# Side-chain choices in a minibinder against a SnoaL-like domain

Target, a SnoaL-like domain: MKTRAEELTNPAVQAVVAAMRDGNREAFFAAFAPSAELTDDGHPQPLEQWADREIFQAHGHLDVEREDNNGLELVGPFHSDQWDMKTMWRFRVINGRVQRLDVSAL

Starting minibinder: SEELDRYIRERTRELFERMREHGIEVSEEDEREVVERFRALARRFGAHPDFGYYLSKAFKNLIQQAGNINFREVLRSIERFRPLLERNLPV

Predicted structure:
């Protein structure tokens, strides 16, 4: 049984997952600190450009199968118009905002 | 480059080995066609510093699906990959 966004432990992480599900660009970026860093398979990516490409233009979302590390690590399939693959999402949250997100295809 | 070509050959081999392990019928001729399609993309986009990033994702996507796709679906996936490169890796 997959974990719903509303059941996630960390509120900032929950906001990110819900924003992807809802296609809500403003809510997505509001969850991140202004200087937040993102990597995808170890490659640094500009956060806004990455999210627009992978989530808002390609309709990407994450179905969370498991959360670990107090809700800062998520495992589950990422589905979009382009990709369909199992992923790991690792968050660093400081003062209620995401400071770093590392996404890896598994 | 030589490194990029080896990567394409090895990852295509890995994909086809996984497909065969799951009972999916693919030939060595099919494998050679897939290699050549990725080579064509590499000739066009391979100088771009982000090509390796996109290529790696394409292979991971296919290999994770290897138990559920046939040769035609692999070709279709490569055809979807080309416009992604065109949009994001201007040449």
């Amino acid at each position: 049984m997959k974990t719903r966004a509303e059941e996630l432990t960390n509120p900032a992480v929950q906001a990110v997952v819900a924003a992807m599900r809802d296609g809500n660009r403003e809510a997505f970026f509001a969850a991140f600190a202004p200087s937040a860093e993102l990597t995808d398979d170890g490659h640094p990516q500009p956060l806004e450009q990455w999210a627009d490409r992978e989530i808002f233009q390609a309709h990407g979302h994450l179905d969370v199968e498991r959360e670990d590390n107090n809700g800062l690590e998520l495992v589950g399939p990422f589905h979009s118009d382009q990709w369909d693959m199992k992923t790991m999402w690792r968050f660093r949250v400081i003062n209620g905002r995401v400071q770093r997100l590392d996404v890896s295809a598994l | 480059s030589e490194e990029l070509d080896r990567y394409i050959r090895e990852r295509t081999r890995e994909l086809f080995e996984r497909m065969r392990e799951h009972g999916i019928e693919v030939s060595e001729e099919d494998e050679r066609e897939v290699v050549e399609r990725f080579r064509a993309l590499a000739r066009r986009f391979g100088a771009h510093p982000d090509f390796g990033y996109y290529l790696s994702k394409a292979f991971k996507n296919l290999i994770q699906q290897a138990g559920n796709i046939n040769f035609r679906e692999v070709l279709r996936s490569i055809e979807r990959f080309r416009p992604l490169l065109e949009r994001n890796l201007p040449v």

All complexes described here were modeled, and every binding outcome was predicted from those models rather than measured.

## 1. Y54L

Y54L, in helix 3 of the binder, ranked better than the starting sequence. Tyrosine and leucine both only grazed target R53 and W83, so the differences lay nearby. In helix 4, binder F81 came to rest against target W83 and binder N88 against target R53, although binder K57 also ended up near the like charge of R53. The smaller side chain may have let helix 4 settle against the target. This variant became the parent sequence, the basis for further mutations.

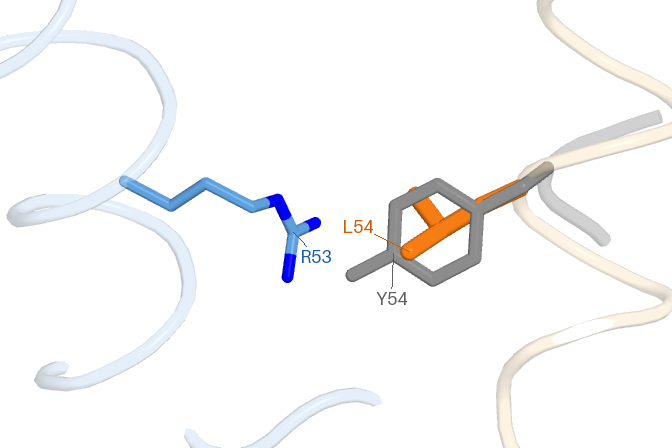
Y54L beside target R53, with the old side chain in gray, the new one in orange and target residues in blue. Throughout, dashed lines are the polar contacts of just the one model drawn; the discussion ignores those that don't recur across predictions.

## 2. Q64A

Q64A left the ranking about where it was. In the parent sequence, this helix 3 glutamine lay against target M85 and hydrogen-bonded to the backbone of target K86 and L106. Alanine kept no steady contact, and the contacts did not explain why that loss cost so little. Q64 was retained.

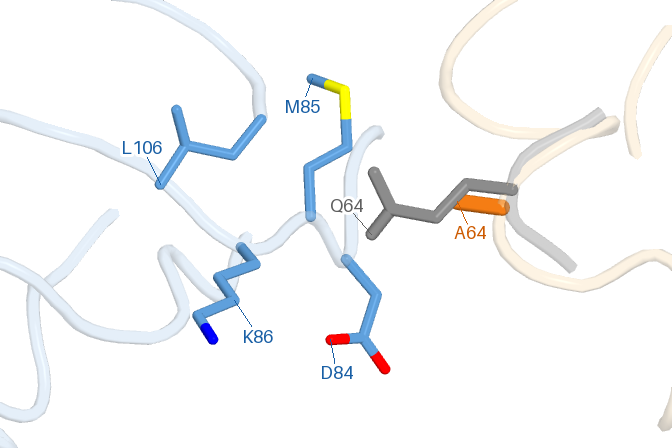
Q64A with target D84, M85, K86 and L106.

## 3. R87T

The predicted effect of R87T, in helix 4, was neutral. Arginine had only brushed target Q57, and threonine did the same, which suggested a peripheral position where length and charge mattered little. The parent sequence was unchanged.

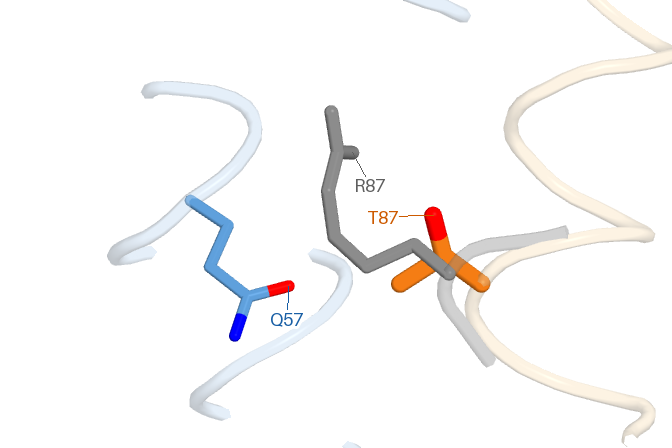
R87T near target Q57.

## 4. K57L+N61Y

The helix 3 pair K57L+N61Y ranked far worse and was dropped. Binder K57 had formed salt bridges with target D40 and E54 while lying against target W83. Binder N61 had touched target W83 and M85 and hydrogen-bonded to the backbone of target D84.

The variant could not be placed on the target with confidence, so its contacts were unknown. Leucine cannot pair with carboxylates, and tyrosine is much bulkier than asparagine, so either mutation could have been responsible.

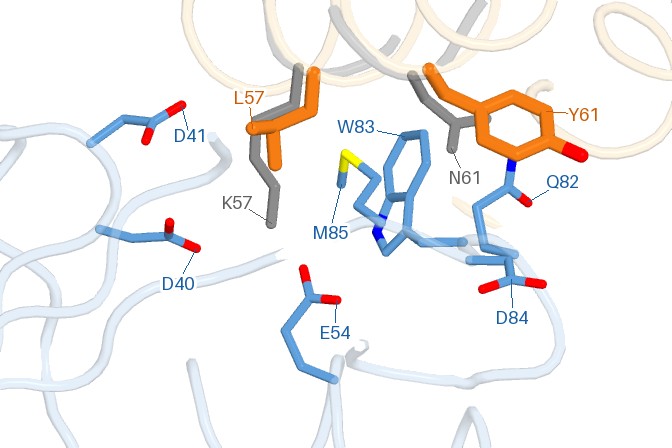
K57L+N61Y among target D40, D41, E54 and Q82 through M85.

## 5. D50N+K57G

For D50N+K57G, both in helix 3, the predicted effect was strongly negative. Binder position 50 skimmed target Q45 before and after. Glycine at 57, however, lost both salt bridges and made only faint contact with target W83 and M85. A new contact between binder F81 and target Q82 did not compensate.

Losing the lysine was the likelier cause, especially as glycine also tends to destabilize helices, but the round did not separate the two mutations. Neither was kept.

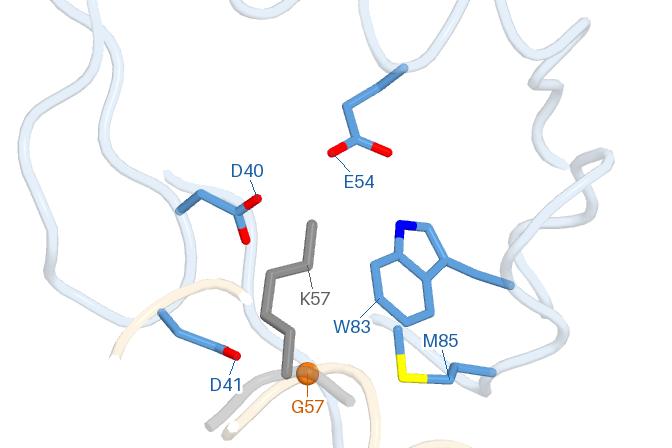
K57G with target D40, D41, E54, W83 and M85.

## 6. D50P+R80P

D50P+R80P ranked far below the parent sequence and was discarded. Both original residues had been marginal to the interface, binder D50 near target Q45 and binder R80 near target D81 and Q82, yet the variant gave no reliable complex. Proline lacks the amide hydrogen needed for helical hydrogen bonding, so distortion of helix 3, helix 4 or both was a plausible reason.

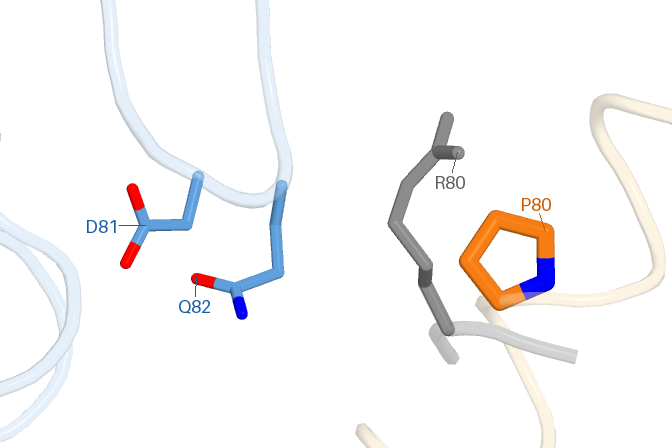
R80P near target D81 and Q82.

## 7. R87Q

With R87Q, the design ranked about level with the parent sequence. The light touch on target Q57 disappeared at no evident cost. Together with the threonine of round 3, this suggested that binder position 87 contributed little. The arginine stayed.

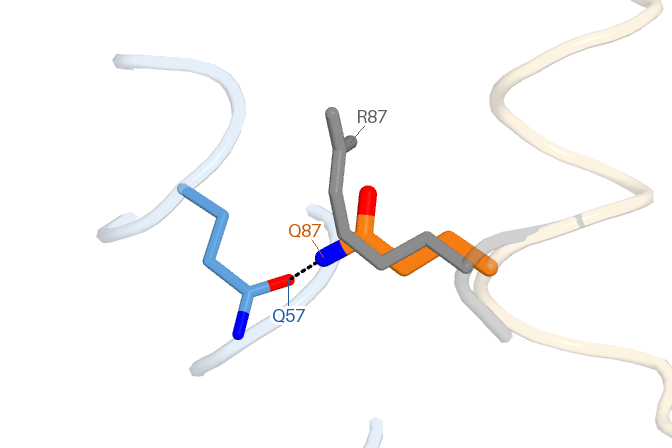
R87Q beside target Q57.

## 8. Q64H+F81E

Q64H+F81E had a large negative predicted effect and was not carried forward. Binder Q64 had supplied hydrogen bonds to the target backbone, and binder F81 had leaned on target W83. No trustworthy arrangement emerged for the variant.

Since alanine had been tolerated at 64, suspicion fell more on F81E, which replaced an aromatic neighbor of the tryptophan with a charge. Histidine could still have caused problems that alanine did not.

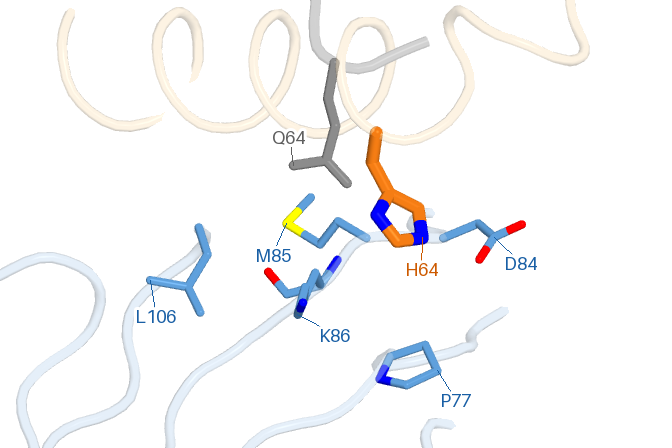
Q64H with target P77, D84, M85, K86 and L106.

## 9. D50L+N68R

D50L+N68R ranked better and became the new parent sequence. Leucine at binder position 50 kept the faint contact with target Q45 and added another with target R53. Binder position 68, in a loop, had no persistent target contact as either asparagine or arginine. These small differences did not explain the gain, and neither mutation could be credited alone.

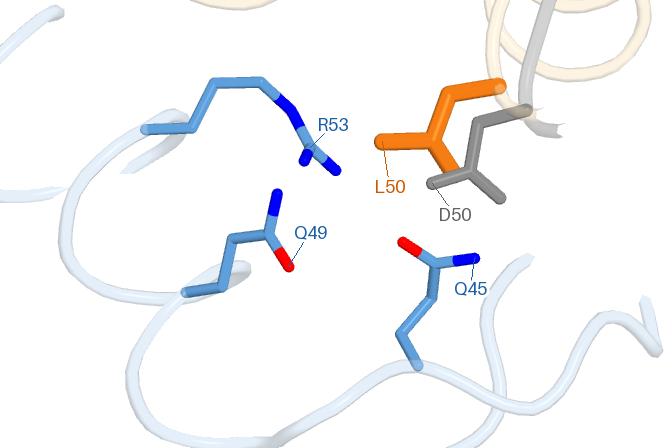
D50L near target Q45, Q49 and R53.

## 10. L54T+Q65Y

The ranking was far worse for L54T+Q65Y, both in helix 3. In the current parent sequence, binder L54 rested against target R53, while binder Q65 only just reached target D84. The variant's placement was too uncertain to read contacts from. Threonine is shorter, more polar and less suited to a helix than leucine, and tyrosine may have crowded its surroundings, but the cause remained open. Both mutations were set aside.

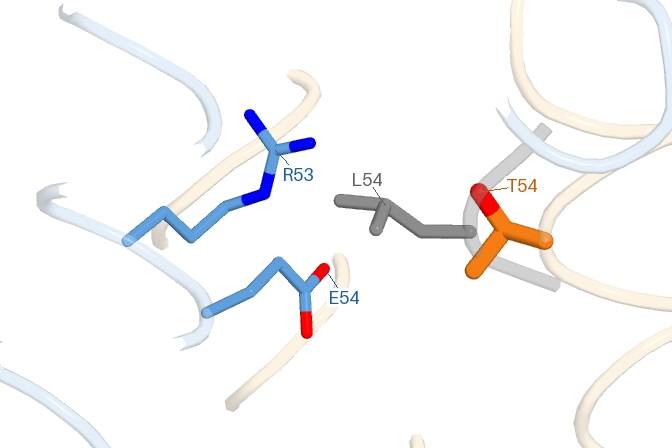
L54T beside target R53 and E54.

## 11. F81S+N88E

F81S+N88E, in helix 4, also ranked far worse and was dropped. It altered both residues that had gained packing in round 1, binder F81 on target W83 and binder N88 on target R53, and no dependable complex resulted. Serine offers little nonpolar surface, and glutamate added a charge. Both variants lacking F81 had fared badly, which hinted at a need for the ring, although each carried a second mutation.

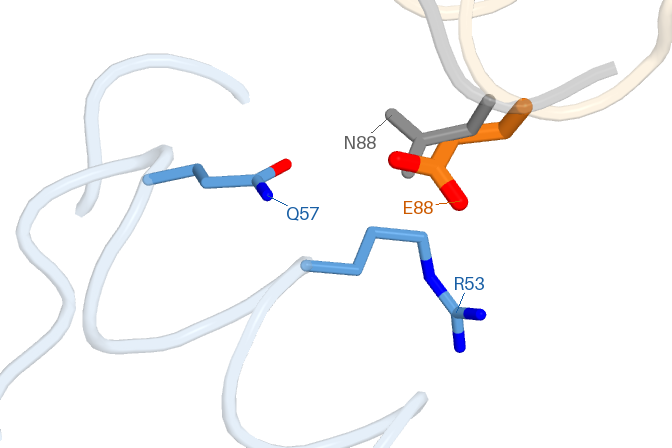
N88E with target R53 and Q57.

## 12. A58W

The predicted effect of A58W, in helix 3, was negative. Alanine already sat against target W83, and tryptophan kept that partner without finding another. Binder K60 gained a contact with target A105, so lost contacts did not account for the decline. The large ring may have fitted poorly in a space suited to a methyl group. A58 was retained.

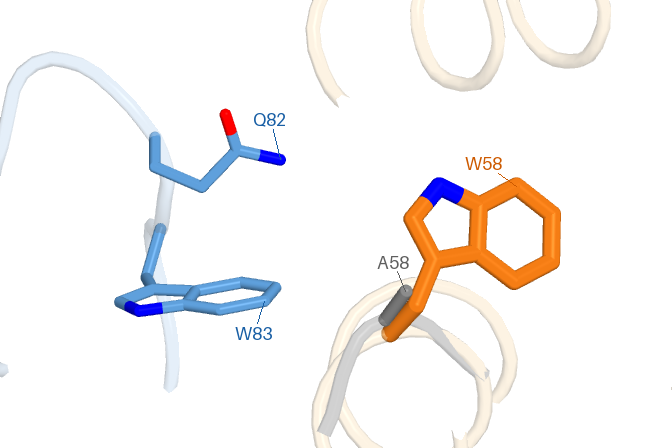
A58W next to target Q82 and W83.

## 13. N61V+N88Y

N61V+N88Y ranked far worse, leaving the parent sequence in place. Binder N61 had engaged target W83, D84 and M85, and binder N88 had met target R53, whereas the variant found no convincing position on the target. Valine's side chain cannot hydrogen-bond to the D84 backbone, and tyrosine at 88 needs more room than asparagine. Either or both could have mattered.

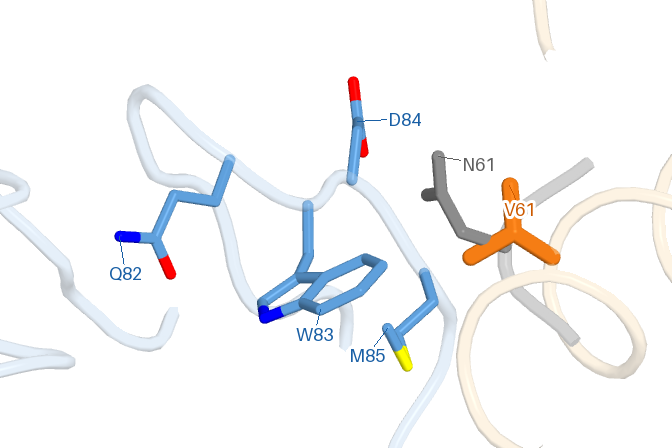
N61V with target Q82, W83, D84 and M85.

## 14. L84Y

L84Y, in helix 4, ranked far better. Leucine had contacted only target Q82 in the parent sequence. Tyrosine lay against target R53, E54, Q82 and W83 and formed hydrogen bonds with R53 and E54.

This patch of the target combined a loop tryptophan with charged residues on a helix. Tyrosine probably suited it by offering both a broad ring for packing and a hydroxyl for polar partners. As the only mutation, L84Y could be credited with the gain, and it joined the parent sequence.

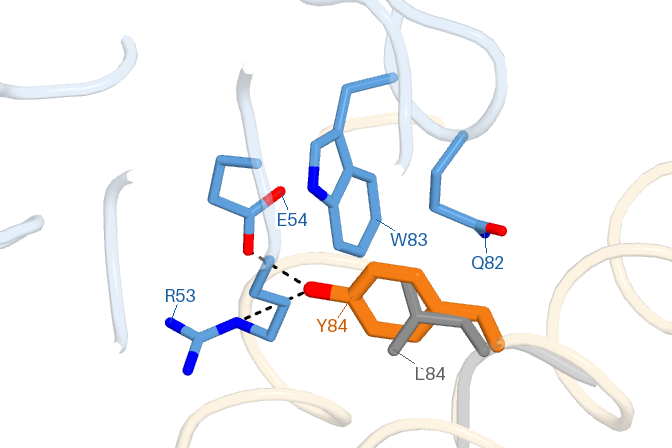
L84Y among target R53, E54, Q82 and W83.

## 15. L50E

L50E made no appreciable difference to the ranking. Glutamate exchanged leucine's glancing contacts with target Q45, Q49 and R53 for a hydrogen bond to Q45, while binder K57 came close to the positive charge of target R53. A hydrogen bond at the rim of an interface competes with water, which may be why this one added little. L50 stayed.

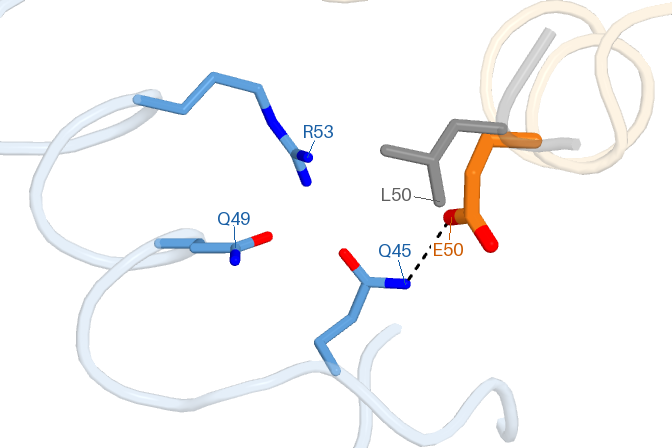
L50E near target Q45, Q49 and R53.

## 16. N61F

N61F ranked worse than the parent sequence and was not adopted. Phenylalanine lay along target W83, D84 and M85 but lost asparagine's hydrogen bond to the D84 backbone. A new hydrogen bond from binder K60 to the backbone of target A105 did not make up the difference. This single mutation suggested that a compact polar side chain suited position 61, consistent with the paired mutations to tyrosine and valine.

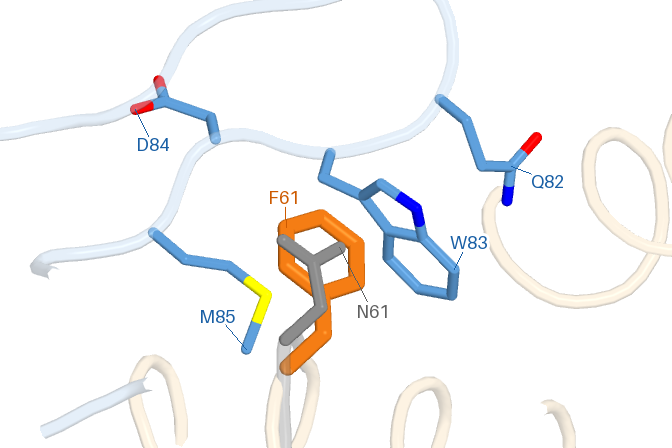
N61F with target Q82, W83, D84 and M85.

## What the predictions favor for this target

The best design came from round 14, carried D50L+Y54L+N68R+L84Y and ranked far better than the start, with a confidently modeled interface.

Its sequence: SEELDRYIRERTRELFERMREHGIEVSEEDEREVVERFRALARRFGAHPLFGYLLSKAFKNLIQQAGRINFREVLRSIERFRPYLERNLPV

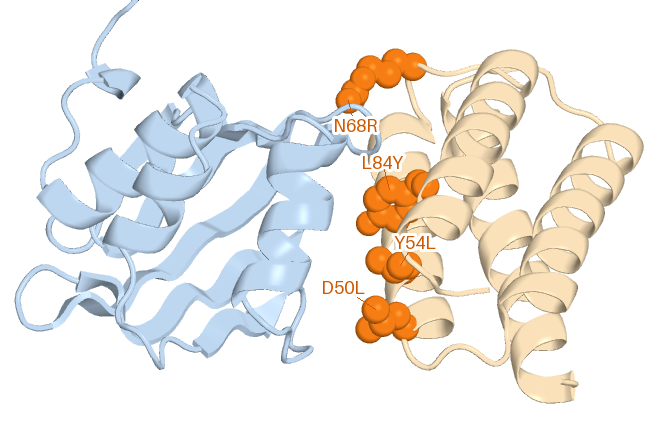
The whole final complex, with the target in pale blue, the binder in pale orange and side chains that differ from the start as orange spheres.

The predictions favored a binder that surrounded target W83, here with K57, A58, N61, F81 and Y84. The clearest preferences were for tyrosine at 84, which also hydrogen-bonded to target R53 and E54, a small residue at 58, and asparagine at 61 to reach the target backbone. Support for an aromatic residue at 81 came only from paired mutations.

Positive side chains matched the target's acidic residues: binder K57 paired with target D40 and E54, and binder K60 with target D41. Binder Y53 hydrogen-bonded to target D40 and R53, and binder N88 rested on that same arginine. Y53 and K60 were never mutated, and K57 and N88 never alone, so their individual importance was inferred. Leucine was preferred to tyrosine at binder position 54, while 50 and 87 accepted alternatives and 64 tolerated alanine despite its hydrogen bonds.

The predictions disfavored a large ring at 58 and a nonpolar ring at 61. With less certainty about the cause, they also argued against removing the charge at 57, making 81 polar or putting proline in the interface helices.